Scientist: What surface does this minibinder cover on the intracellular proteinase inhibitor from Haladaptatus? Here are the sequences.

Target: MSRTESDDQLGFEGNVDYLGRAIRALVPQWVARRSVAVSVSVPEARYAVGDEIPITVTFENRSPFPVVVETPRQRLWAWEVDGELEASDEAYYVRNRPNAFYFRAREKKRTTVTWDGRFERTDEPSRRPADPGEYTVAAYLATGDERPRDETTVTIR

Starting binder: NDADERAEEMAKQLLQMLLLLIKEFEEELEEEGLSAEDRKKYKLAIQMMNKNKKKLEMFQAGEITAAELMAEFERISAEFEELINQ

In silico complex, binder last:
Amino acid sequence: MSRTESDDQLGFEGNVDYLGRAIRALVPQWVARRSVAVSVSVPEARYAVGDEIPITVTFENRSPFPVVVETPRQRLWAWEVDGELEASDEAYYVRNRPNAFYFRAREKKRTTVTWDGRFERTDEPSRRPADPGEYTVAAYLATGDERPRDETTVTIR
Amino acid sequence: NDADERAEEMAKQLLQMLLLLIKEFEEELEEEGLSAEDRKKYKLAIQMMNKNKKKLEMFQAGEITAAELMAEFERISAEFEELINQ
Repeated sequence: MSRTESDDQLGFEGNVDYLGRAIRALVPQWVARRSVAVSVSVPEARYAVGDEIPITVTFENRSPFPVVVETPRQRLWAWEVDGELEASDEAYYVRNRPNAFYFRAREKKRTTVTWDGRFERTDEPSRRPADPGEYTVAAYLATGDERPRDETTVTIR
Repeated sequence: NDADERAEEMAKQLLQMLLLLIKEFEEELEEEGLSAEDRKKYKLAIQMMNKNKKKLEMFQAGEITAAELMAEFERISAEFEELINQ
């Protein structure tokens, strides 16, 4: 049996992951979901029609213990504009296979996505620029219940 | 050997985590305004943690294997989920 010193920190992808299994079993899911805070931010409050809008999402385990947050499908988290997943009204298929999002105690995970300032509509051949107006940008962990979430508003003019 | 050393270190980490979880849950029970549903959940979770702690102590004493310990943690977790969802 081969062992590597680089995996001594007990990641979920390592050897037999007894620690990750233990954390999953020891920390109830309702605790794990309440432990992780989501925050969403954009660098500016106002944008022009056609601008790309960077969206920064931070996930923070605010607890002093590690947690594993389970998702019922492969998608771990999502972002939306005005309630539309990735600014699209298209039906989206996600394989029905569970996933898990691991956080060390107090860990912050940060990622950035870009909204192209457009919406995809099923009945239209191409994405159209959003009209001037106010839009809600939101992000959440894709749990089956009590989704940790945050939102912010941007103005397109 | 290295495997035994990892198992011993993992057990120490899990014991510290269990004690921390119990402490955190006991502090939640002291919060005023806690709903009756949440109070029940925290009380059951503390019972679960005490059961888990006993199984970890059996592992540290050599009475069960690491695989048996994991199976016990998972069994106790499933029992807790059933109680919470009634």

Colleague: A largely hydrophobic stretch of the target, mostly helical, running from Y18 to R34, plus a loop carrying P64, F65 and P66. The binder lays three helices against it. Nothing here comes from an assay: the structures and every effect on binding are a model's predictions. Each design is compared with the parent, the best so far.

Scientist: Take Q13R, L14R and F80L. Binder Q13 has no steady contact, L14 touches the target's A22, and F80 its P28 and W30. What's the binding outcome?

Colleague: A large predicted reduction, with no reliable placement on the target. Putting a charge against a nonpolar surface at 14 is a plausible cause, though the swaps aren't separated.

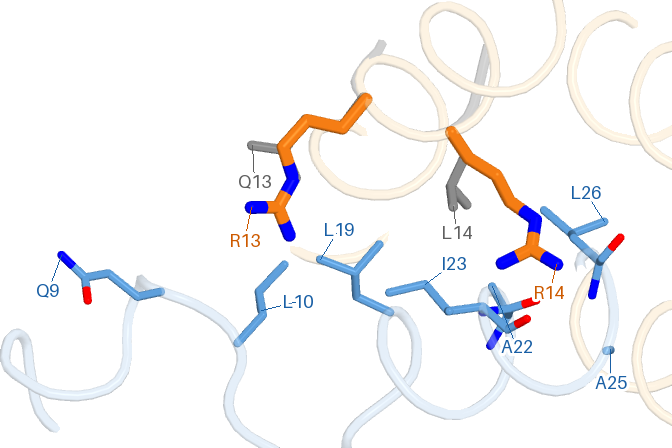
L14R and Q13R on the parent's pose near target L19, A22 and L26, with old side chains gray, new ones orange and target residues blue. In every panel, a dashed line is a polar contact in that particular model; a bond that most other predictions lack is treated as absent in the text.

Scientist: Are Q13M, E24Q and E74D likely to make the binder stickier? E24 lies against the target's P64 and F65, and E74 forms a salt bridge with its R21.

Colleague: No, predicted binding is unchanged. M13 reaches target L19, Q24 keeps only F65, and D74 still pairs with R21, so the shorter acid seems adequate.

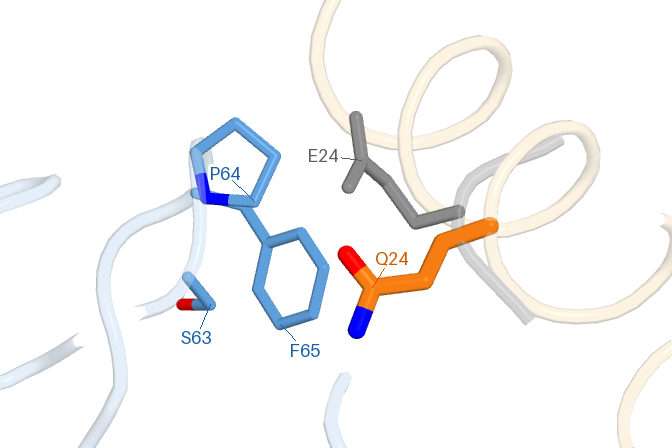
E24Q beside target S63, P64 and F65.

Scientist: Could N85D cost some grip? N85, at the end of helix 3, makes no lasting contact.

Colleague: No, the modelled grip stays as before. Binder M48 picks up target L26, but D85 stays clear of the interface, which probably explains the indifference.

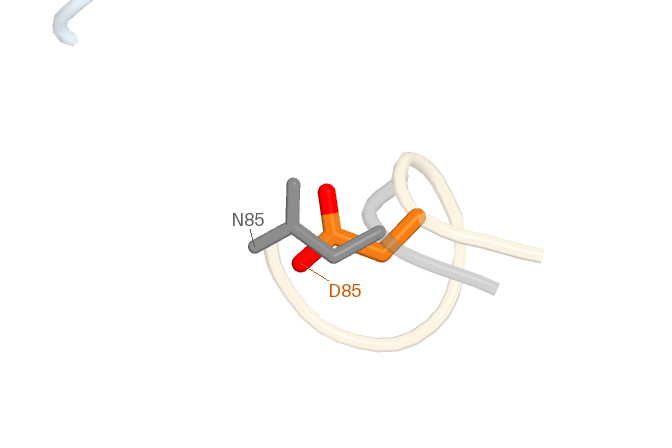
N85D, with no target residue close enough to draw.

Scientist: Up, down or flat after D38N, Y42K and M70I? D38 pairs with the target's R34, Y42 rests on its W30, and M70 spans its Y18, R21 and A22.

Colleague: Down, in the prediction, and the pose shifts. I70 keeps the same partners, but the salt bridge goes and K42 sits near R34. Trading attraction and aromatic packing for repulsion probably hurts. Binder F25 gains target W30, while L21 loses V27.

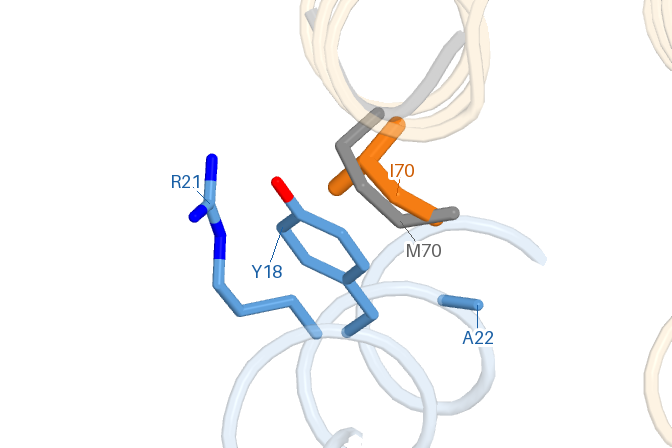
M70I against target Y18, R21 and A22.

Scientist: Gain, loss or neutral for M17I, M70F and S77Y? M17 touches the target's I23, L26 and P66, M70 its Y18, R21 and A22, and S77 its A25.

Colleague: A predicted loss. Y77 adds target P28, but I17 retains only P66 and F70 drops R21. Binder M10 and L20 also lose target L19 and P64, respectively. The rings and the beta-branched isoleucine may fit less snugly.

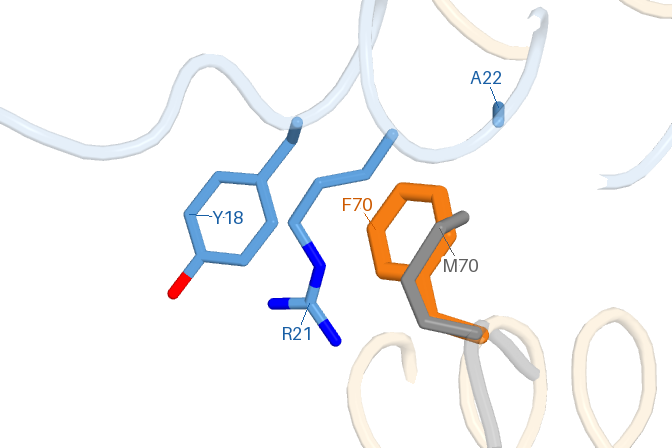
M70F beside target Y18, R21 and A22.

Scientist: What comes of M17I, L21E and N52Q? M17 sits among the target's I23, L26 and P66, L21 meets its V27 and F65, and N52 its L26.

Colleague: A large predicted reduction, leaving no trustworthy pose. I suspect E21 most, since burying a carboxylate among nonpolar groups strips away its water without supplying a partner.

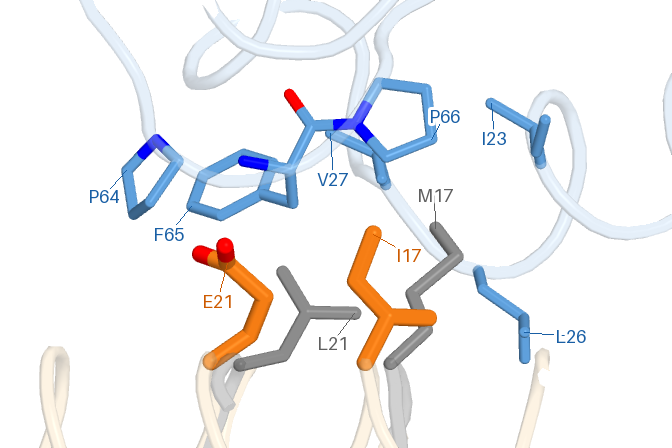
M17I and L21E on the parent's pose, near target I23, L26, V27 and F65.

Scientist: Is K41R likely to be stickier? K41 leans on the target's W30, near the like charge of its R34.

Colleague: No, the model leaves binding unchanged. Arginine keeps both the packing and, presumably, the repulsion. Binder I84 gains target W30 as F80 loses P28.

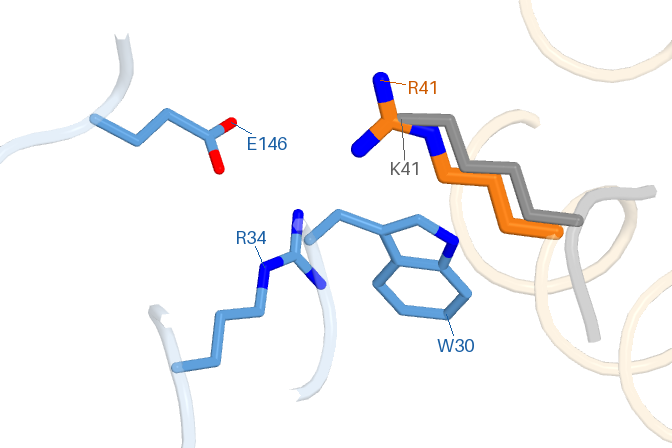
K41R near target W30, R34 and E146.

Scientist: Could Q13A loosen the grip? Q13 has no regular partner on the target.

Colleague: No, the predicted grip holds. Alanine has no partner either, so this side chain appears dispensable.

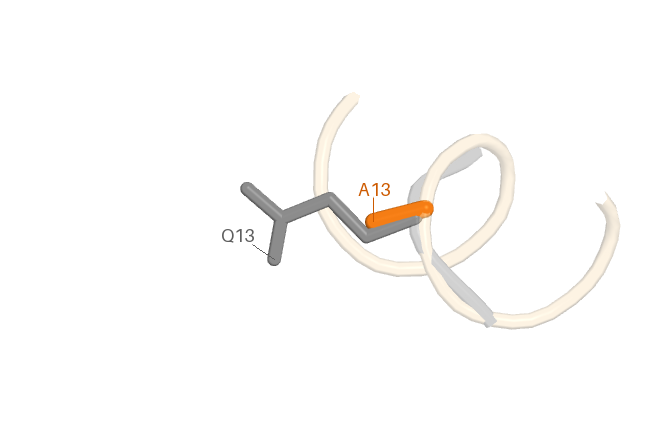
Q13A, with the old binder laid onto the new pose and no target residue near enough to show.

Scientist: Which way does binding go with Q13W, N52M and E74W? Q13 is free, N52 touches the target's L26, and E74 pairs with its R21.

Colleague: Down, by the model. W13 reaches target L19 and P66, M52 stays on L26, and W74 lies against R21 and R24. But the salt bridge is gone, and binder L14 and F73 both leave target A22. The bulky rings may hold the helices off the surface.

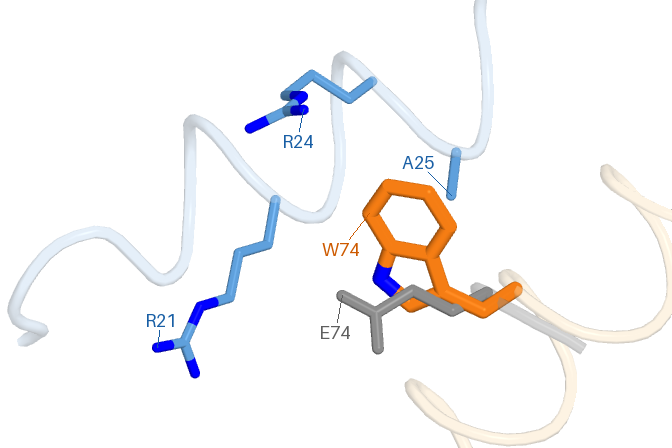
E74W beside target R21, R24 and A25.

Scientist: How would you label Y42M, M48L and E74D? Y42 rests on the target's W30, M48 has no steady contact, and E74 bridges to its R21.

Colleague: A large predicted loss, with no dependable binding pose. E74D was tolerated earlier, which points toward the other swaps. Both designs replacing Y42 fare worse, suggesting its ring matters, though neither isolates it.

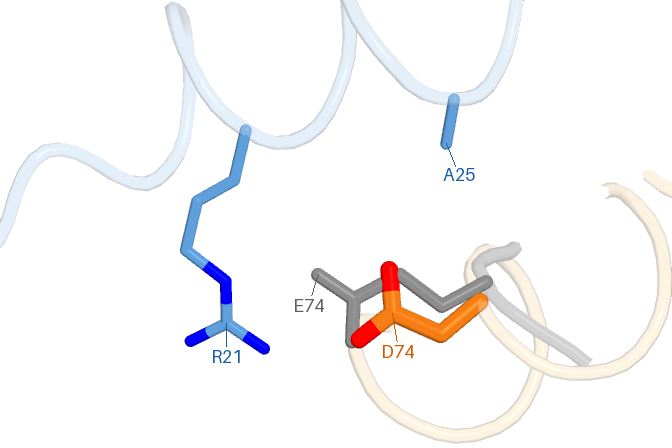
E74D on the parent's pose, near target R21 and A25.

Scientist: What's the outcome of M10L, E63Q and S77A? M10 touches the target's Y18 and L19, E63 is in a loop without steady contact, and S77 faces the target's A25.

Colleague: A predicted improvement, so this becomes the parent. L10 and A77 keep the same partners, and Q63 stays free. Binder M48 gains target L26 and E74 adds packing on R21, while L14 loosens from A22. Alanine favors helices and suits a nonpolar neighbor, but no swap can take sole credit.

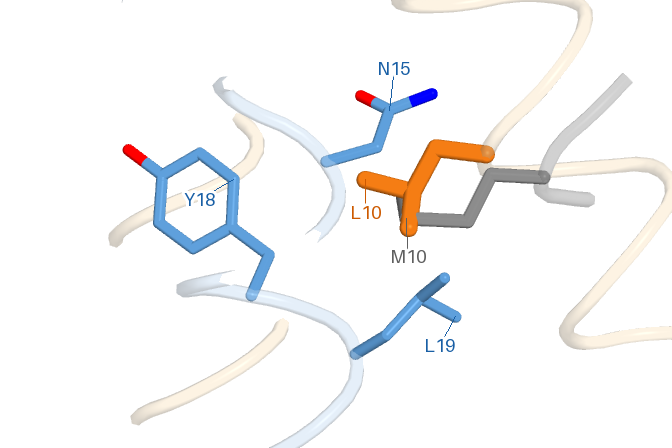
M10L beside target N15, Y18 and L19.

Scientist: Would L21F make it stickier? L21 now touches the target's L26, V27 and F65.

Colleague: No, the prediction is about the same. F21 gives up L26 and adds P28 and V31. Contacts shuffle elsewhere too, with binder E28 replacing D38 as the partner of target R34. The site seems to accept a larger hydrophobe without rewarding it.

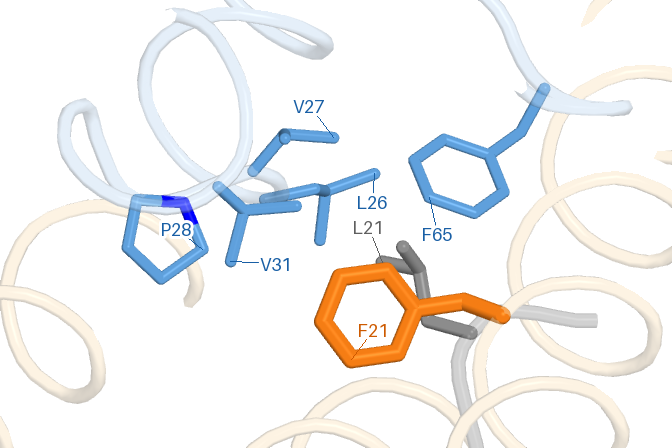
L21F among target L26, V27, P28, V31 and F65.

Scientist: Could L14M, K41R and A67N cost grip? L14 grazes the target's L19, A22 and L26, K41 lies on its W30 near R34, and A67 just brushes its Y18.

Colleague: No, the computed grip is much the same. M14 settles on target A22, and R41 behaves like the lysine. N67 packs against Y18 and hydrogen-bonds to it, to E13 and to the G11 backbone, while binder A77 loses target A25. The new hydrogen bonds may merely replace ones to water.

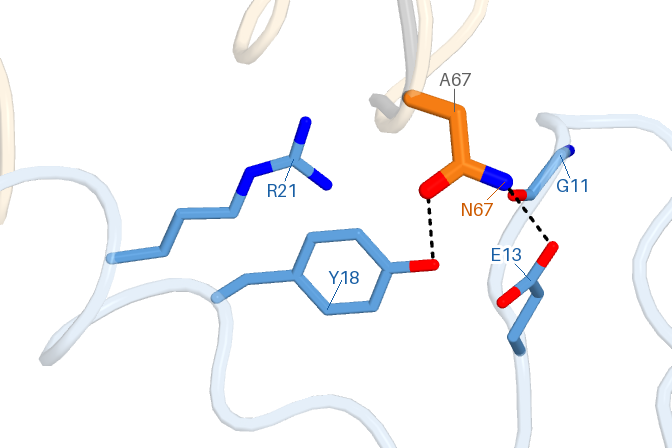
A67N near target G11, E13, Y18 and R21, with the old binder laid onto the new pose.

Scientist: Up, down or flat after M17L? M17 contacts the target's I23, L26 and P66.

Colleague: Up, in the model, and this is the new parent. L17 keeps I23 and P66 but drops L26, and binder F80 gains target W30. The contacts alone don't explain it. Leucine may pay less to hold still than methionine, and it suits a helix better than isoleucine.

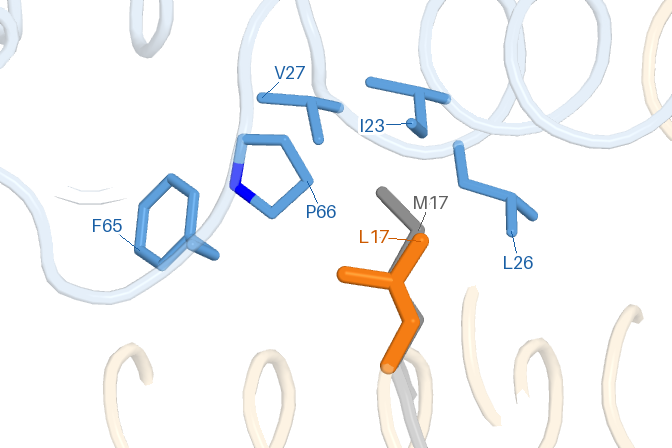
M17L among target I23, L26, V27, F65 and P66.

Scientist: Is R6Y a gain, a loss or neutral? R6 rests on the target's F12.

Colleague: Neutral, as predicted. Y6 lies on target Y18 instead, apparently an even exchange of aromatic partners.

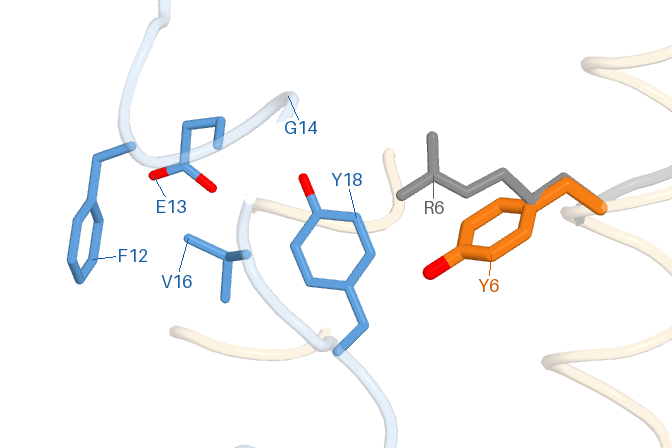
R6Y near target F12, E13 and Y18.

Scientist: What does M48Q do to binding? M48 now touches the target's P28.

Colleague: No meaningful shift is predicted. Q48 only skims target A25, L26 and P28, so methionine's packing there seems to contribute little.

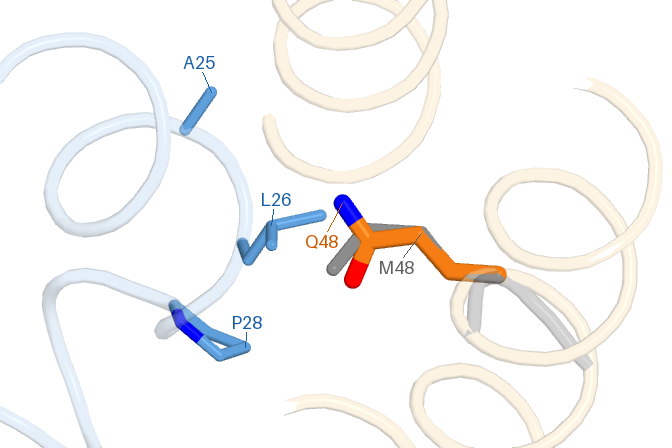
M48Q near target A25, L26 and P28, with the old binder laid onto the new pose.

Scientist: Are L17E, E24K and M49V likely to be stickier? L17 meets the target's I23 and P66, E24 its P64 and F65, and M49 its L26.

Colleague: No, the model expects it to be less sticky. E17 keeps only P66, K24 only F65, and V49 loses contact. Binder L10 and Q13 also leave target Y18 and L19, respectively. A charge at the hydrophobic position 17 is a likely contributor.

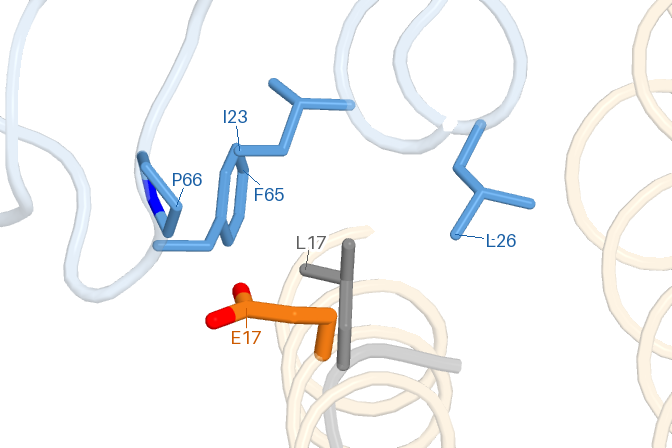
L17E near target I23, L26, F65 and P66.

Scientist: Could F25D cost some grip? F25 covers the target's P28 and V31.

Colleague: Yes, the predicted grip loosens sharply. D25 holds no steady contact. This swap comes alone, so the effect belongs to position 25, probably because a short, charged side chain cannot cover that nonpolar patch.

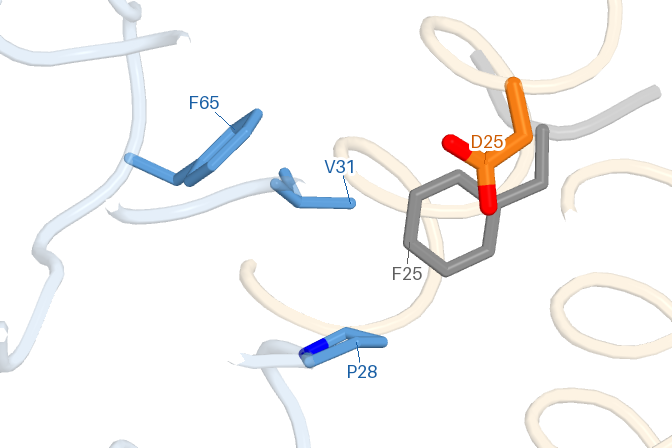
F25D near target P28, V31 and F65.

Scientist: Which design comes out best overall?

Colleague: The one carrying M10L, M17L, E63Q and S77A. It has a confidently modelled interface and is predicted to bind better than the start.

Final binder: NDADERAEELAKQLLQLLLLLIKEFEEELEEEGLSAEDRKKYKLAIQMMNKNKKKLEMFQAGQITAAELMAEFERIAAEFEELINQ

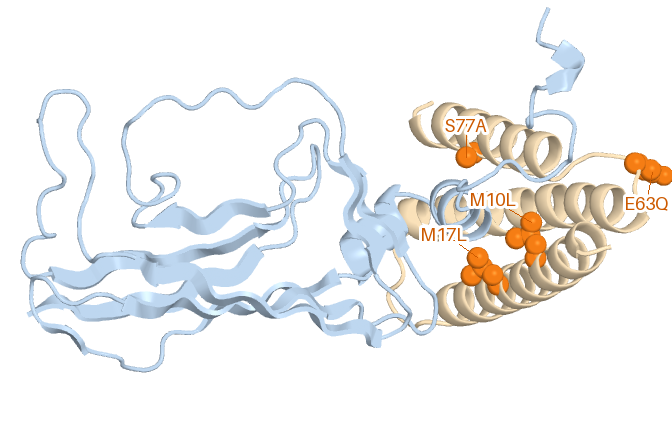
The final complex, with the target pale blue, the binder pale orange and side chains changed from the start as orange spheres.

Scientist: So what does this target want from a binder?

Colleague: The predictions favor a hydrophobic face on helix 1. That means leucine at 17 against the target's I23 and P66, leucine or phenylalanine at 21 against its V27 and F65, and phenylalanine at 25 over its P28 and V31.

With less certainty, since the swaps came in groups, they favor leucine at 10 on target Y18, methionine at 70 and a small residue at 77 along the target's helix, and aromatics at 42 and 80 around its W30. Acids at 38 and 74 complement its R34 and R21.

Binder positions 6, 13, 41, 48 and 85 tolerate some change. The predictions argue against an acid at 25 and, more tentatively, against charges at 14, 17 or 21, lysine at 42, and bulky rings at 70, 74 or 77. Extra contacts alone don't reliably improve predicted binding.